The target was an SMI1/KNR4 family protein from Bacillota, and the sequence used may represent a single domain of it.

Target sequence: MKDIIQTINNLENMRFIKPASIEQIIEAEKELGVNFADDYIKYVKKYGAISAKGIELTGVTTHERLSVVSITKKERNINPNIPANMYVIENTAIDSLITLQDETGKVYTITPNETPKLNCNSLSEYIEKSNF

The binding site mixed hydrophobic and charged surface. Helical parts of the target supplied the isoleucines I22, I25, I26 and I41, the glutamates E23, E27 and E29, and the lysines K30 and K45, while loops supplied N35, F36 and E103. The starting binder was a helical minibinder of 78 residues.

Starting design: MSYAEILKRMMVAYNALLSEEEIKENIGYLMEKVVDNRELRTMFVSFLKKYEEDGIEVEESIEKHREEVKAFVNLLMQ

Every structure and outcome here was computed rather than measured, so each statement about binding is a prediction drawn from a modeled interface. Each mutant was built from the current lead, initially the starting design, and compared with it.

## Mutant 1: E52D

The swap E52D, in the binder's third helix, ranked about level with the starting design and was not kept. Glutamate had formed a salt bridge with target K30, and the shorter aspartate still made it. Binder V35 also gained contact with target I26, and binder V45 with target E29, without evident benefit. Either acid appeared able to reach the lysine.

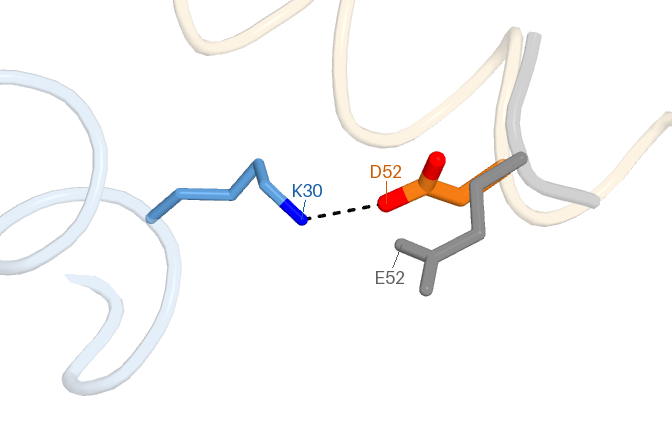
E52D is shown near target K30, with the old side chain in gray, the new one in orange and the target in blue. Here and below, any dashes link polar atoms that lie close in one sampled model; the discussion ignores those that don't recur across predictions.

## Mutant 2: E32W

E32W, in the binder's second helix, ranked worse and was discarded. The glutamate had rested against target I22 and paired with the charge of target K45. Tryptophan lay against both residues but could form no salt bridge. Its bulk, along with a new contact between binder V35 and target I26, apparently failed to make up for the lost pairing.

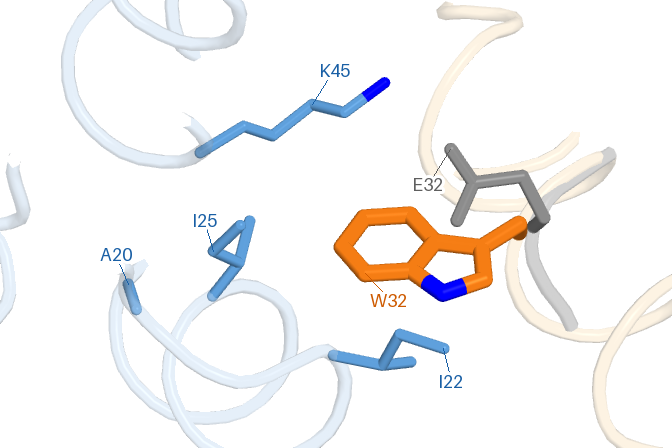
E32W is shown with target A20, I22, I25 and K45.

## Mutant 3: D36N

The ranking was essentially unchanged by D36N, also in the second helix, so the starting design stayed in place. The aspartate's salt bridge with target K45 became a hydrogen bond from neutral asparagine, and binder A4 lost its backbone hydrogen bond to target E23. A negative charge at position 36 seemed dispensable, perhaps because binder E32 already paired with the same lysine.

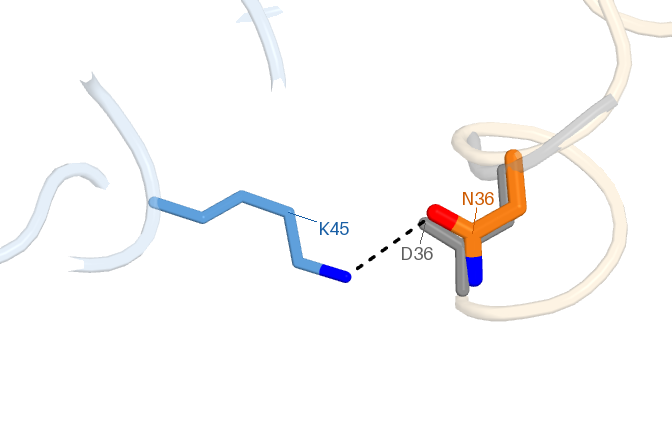
D36N is shown with target K45.

## Mutant 4: V45A

With V45A in the third helix, the binder ranked far worse, and the swap was dropped. Valine had packed against target K30, whose long hydrocarbon stem can support a nonpolar neighbor. The alanine mutant yielded no reliable model of the complex, so its contacts could not be assessed. Trimming the side chain to a methyl group probably removed packing that helped seat the helix.

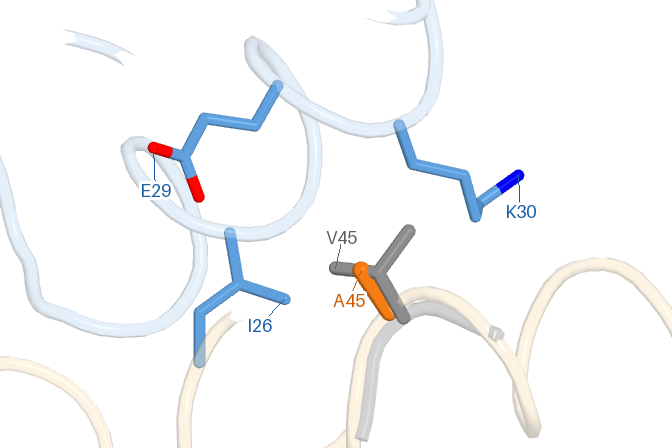
V45A is shown with target I26, E29 and K30.

## Mutant 5: V45I

V45I ranked better and became the current lead. Where valine had packed only on target K30, isoleucine also reached target I26 and E29. Isoleucine keeps valine's branched shape and adds a carbon, which plausibly filled the space between I26 and the stems of the charged residues. Together with the alanine result, this suggested that the position rewarded hydrophobic volume, at least up to this size.

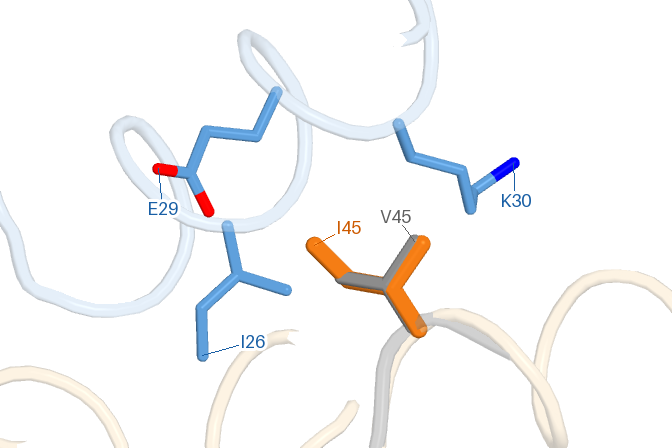
V45I is shown with target I26, E29 and K30.

## Mutant 6: R38H and I45A

Combining R38H and I45A, both in the third helix, gave a mutant that ranked far worse, and neither swap was retained. In the current lead, R38 lay against target N35 and formed a salt bridge with target E103, while I45 covered target I26, E29 and K30. The mutant could not be placed on the target with confidence. Histidine is shorter than arginine and mostly uncharged, but its effect could not be separated out, since alanine at position 45 had already caused a similar drop alone.

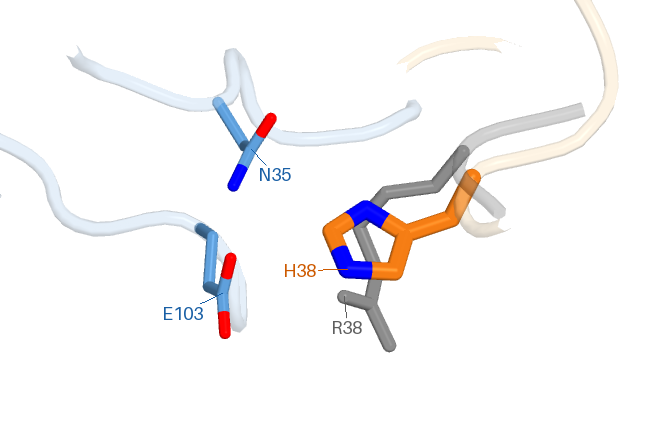
R38H is shown with target N35 and E103.

## Mutant 7: A4K

A4K, in the binder's first helix, ranked worse and was set aside. Alanine had made a hydrogen bond to target E23 through its backbone, whereas lysine only grazed that glutamate, despite their opposite charges. Elsewhere, binder V35 gained contact with target I26, and binder R38 a hydrogen bond to the backbone of target E103. The lost bond was an incomplete explanation, because D36N had lost it too without penalty.

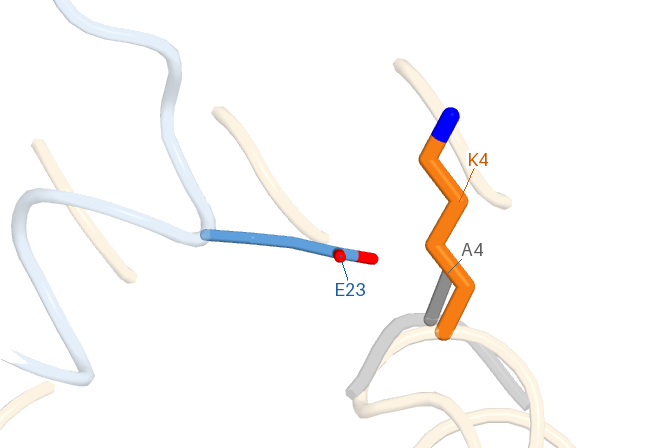
A4K is shown with target E23.

## Mutant 8: E52M

Introducing E52M made the design rank worse, so the current lead kept its glutamate. The salt bridge with target K30 disappeared, and methionine made only marginal contact with the lysine. Since aspartate had been tolerated, charge appeared to matter more than length at this position in the third helix.

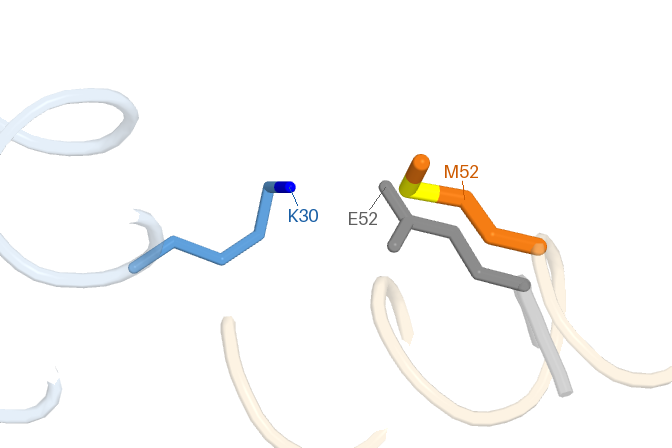
E52M is shown with target K30.

## Mutant 9: M31I and E32N

The second-helix pair M31I and E32N ranked worse and was not carried forward. Isoleucine kept the methionine's contact with target I22 and added target I26. Asparagine gave up the glutamate's packing on I22 and replaced its salt bridge to target K45 with a hydrogen bond. Binder V35 and R38 gained contact with target I26 and E103, respectively. Losing the charge at position 32 would fit the E32W result, but neither swap was tested alone.

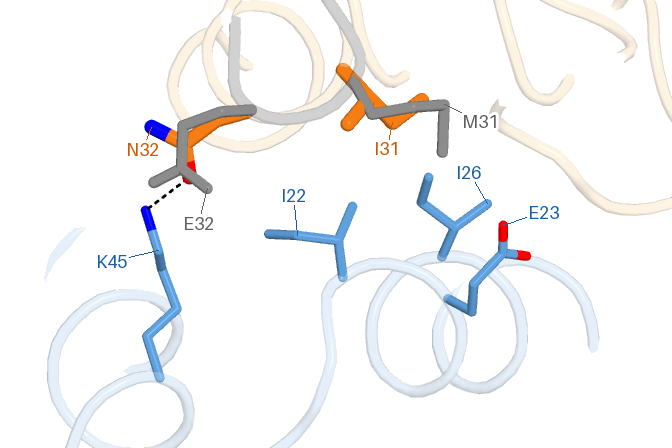
M31I and E32N are shown with target I22, E23, I26 and K45.

## Mutant 10: E52K

The charge reversal E52K ranked worse, leaving the current lead unchanged. In place of the salt bridge with target K30, the new lysine made no consistent contact with the target, as might be expected near a like charge. Binder R38 gained packing on target E103 and a hydrogen bond to its backbone, which evidently did not compensate. Among the residues tried at position 52, only the acids preserved the ranking.

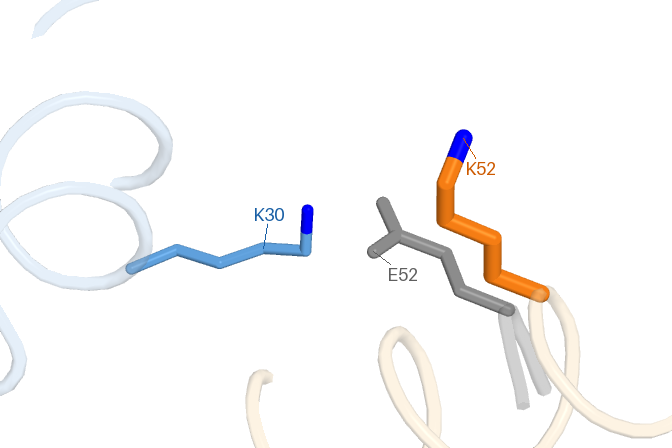
E52K is shown with target K30.

## Mutant 11: R38K and F47L

Together, R38K and F47L in the third helix ranked better, and both entered the current lead. Lysine kept the arginine's packing on target N35 and hydrogen-bonded to the backbone of target E103, where arginine had formed a salt bridge. Position 47 had no stable contact with the target as either phenylalanine or leucine, so any effect there was presumably indirect. The contacts did not clearly explain the gain, and neither swap could be credited alone.

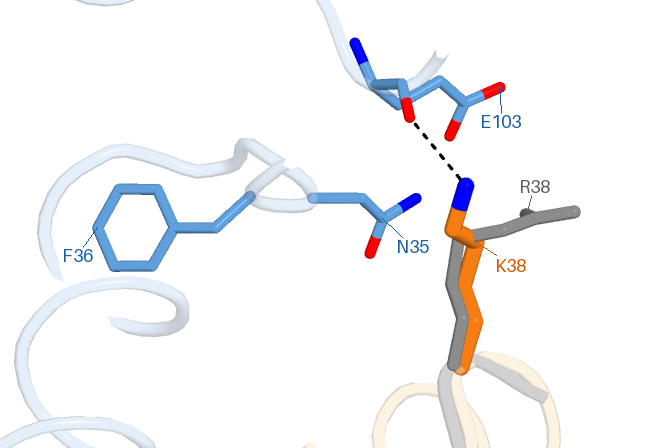
R38K is shown with target N35, F36 and E103.

## Mutant 12: V35L

V35L, in the second helix, ranked better and was adopted. Valine had packed on target I22 and I25, and leucine kept these contacts while extending to target I41 and K45. Its longer nonpolar side chain likely filled this isoleucine-rich patch more completely. The gain came even though binder R41 lost contact with target I41 and binder A4 lost its backbone hydrogen bond to target E23.

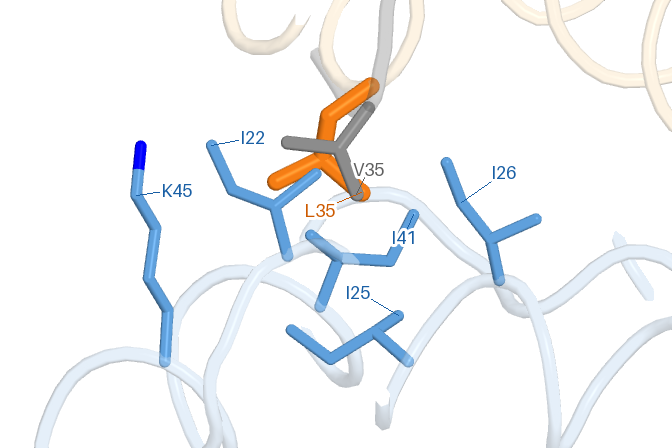
V35L is shown with target I22, I25, I26, I41 and K45.

## Mutant 13: R41E and T42S

The mutant carrying R41E and T42S in the third helix ranked far worse and was rejected. Binder R41 had packed on target E29, formed a salt bridge with it and hydrogen-bonded to the backbone of target F36. Binder T42 had hydrogen-bonded to target N35. No dependable binding pose emerged for the mutant. Serine retains a hydroxyl group, so the charge reversal was the likelier cause, although this pair could not establish that.

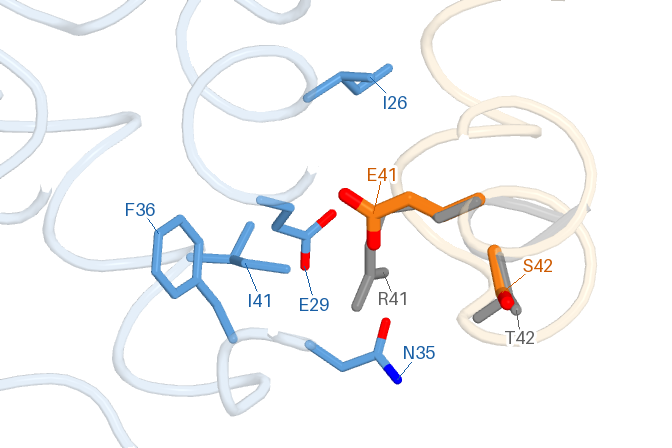
R41E and T42S are shown with target I26, E29, N35, F36 and I41, with the mutant laid onto the earlier design's pose.

## Mutant 14: D36Y

With D36Y in the second helix, the design ranked better and took over as the current lead. By this stage the aspartate made only slight contact with target K45. Tyrosine instead packed against target I41, and covering that nonpolar side chain with an aromatic ring probably accounted for the gain. Binder E32 lost its salt bridge with target K45 in the process, so that pairing was not essential in this setting.

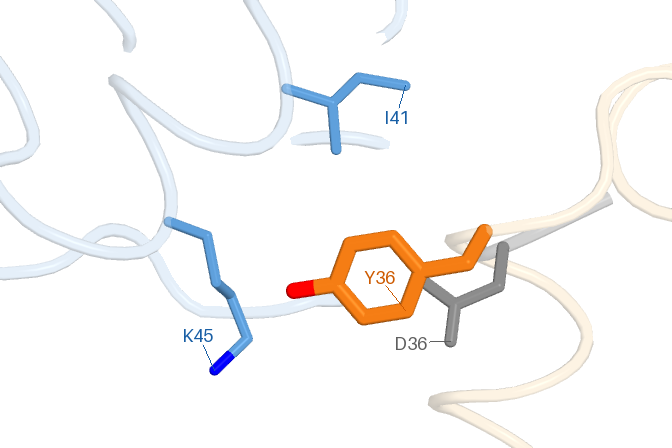
D36Y is shown with target I41 and K45.

## Mutant 15: R41E

On its own, R41E ranked far worse, and arginine was retained. In the current lead, binder R41 lay against target I26 and E29, paired with the charge of E29 and hydrogen-bonded to the backbone of target F36. The mutant again lacked a credible pose, showing that this swap was enough without T42S. Glutamate would be expected to repel E29 and could not donate a hydrogen bond to a backbone carbonyl.

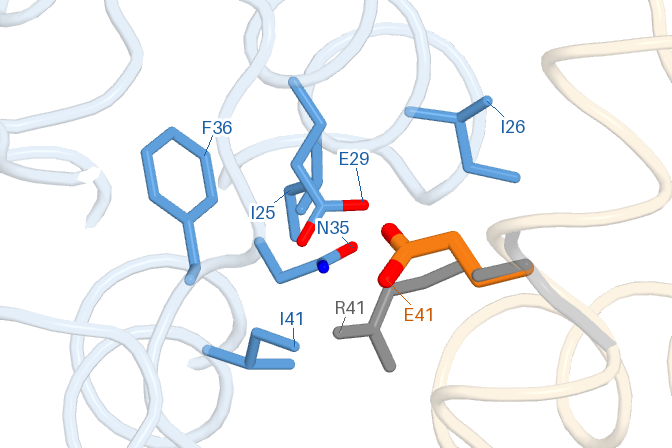
R41E is shown with target I25, I26, E29, N35, F36 and I41, with the mutant laid onto the earlier design's pose.

## Mutant 16: L35F

L35F ranked far worse, so leucine stayed in the second helix. Phenylalanine kept the contacts with target I22, I25, I41 and K45 and added target I26, but the surrounding interface shifted. Binder Y36 moved from target I41 to K45, binder E32 lost its packing on target I22, and binder K38 lost its packing on target N35. Binder E52 also came close to the like charge of target E31. The rigid ring was probably too large for a space that leucine filled well.

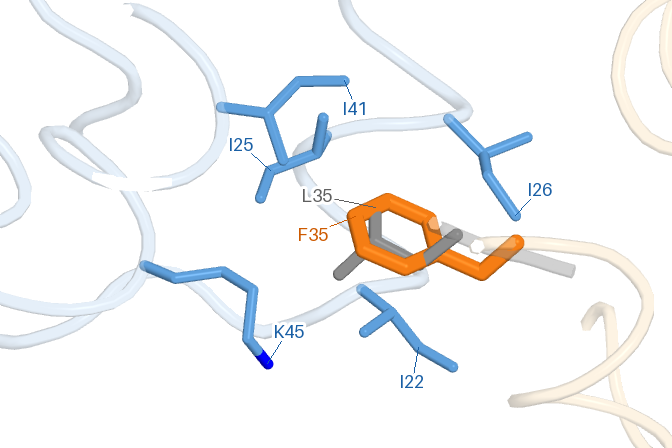
L35F is shown with target I22, I25, I26, I41 and K45.

## Mutant 17: S2Y

S2Y, in the loop at the binder's N terminus, ranked worse and was not kept. Serine and tyrosine both merely brushed target E23, so the contacts offered no explanation for the decline.

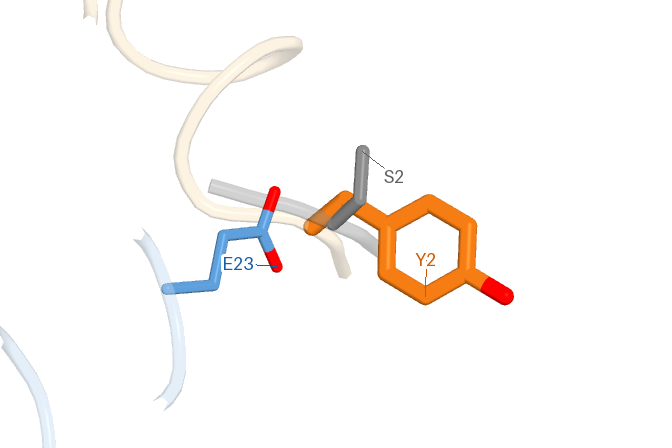
S2Y is shown with target E23.

## Final design

The best design overall was mutant 14, which carried V35L, D36Y, R38K, V45I and F47L. It ranked far better than the starting design, and its interface was predicted with confidence.

Final design: MSYAEILKRMMVAYNALLSEEEIKENIGYLMEKVLYNKELRTMFISLLKKYEEDGIEVEESIEKHREEVKAFVNLLMQ

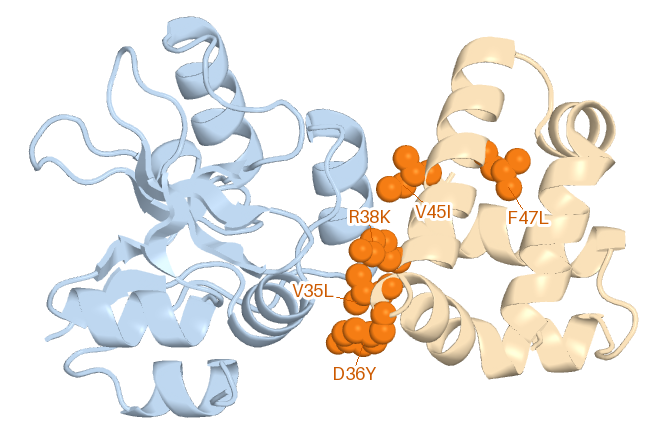
The whole final complex is shown with the target in pale blue, the binder in pale orange and the side chains that differ from the start as orange spheres.

## What the predictions favored

The predictions favored well-fitted nonpolar side chains over the target's isoleucines. Binder position 35 did best with leucine against target I22, I25, I41 and K45, and position 45 with isoleucine against target I26, E29 and K30. Tyrosine at binder position 36 added cover for target I41.

Around this core, the predictions favored complementary charges: arginine at binder position 41 for target E29 and the F36 backbone, and an acid at position 52 for target K30. Glutamate at binder position 32 outranked the alternatives tried, although it ended up only packing on target I22. Binder K38 formed a salt bridge with target E103 in the final model, but its benefit was never separated from that of F47L. Binder Y3, M31, T42, F44, L48 and K49 also contacted the target, though none was varied alone.

The swaps most strongly disfavored were alanine at binder position 45, phenylalanine at 35 and glutamate at 41. Methionine or lysine at 52, tryptophan at 32, lysine at 4 and tyrosine at 2 also ranked worse. Added bulk was predicted to help where it appeared to fit the hydrophobic surface without displacing neighboring packing.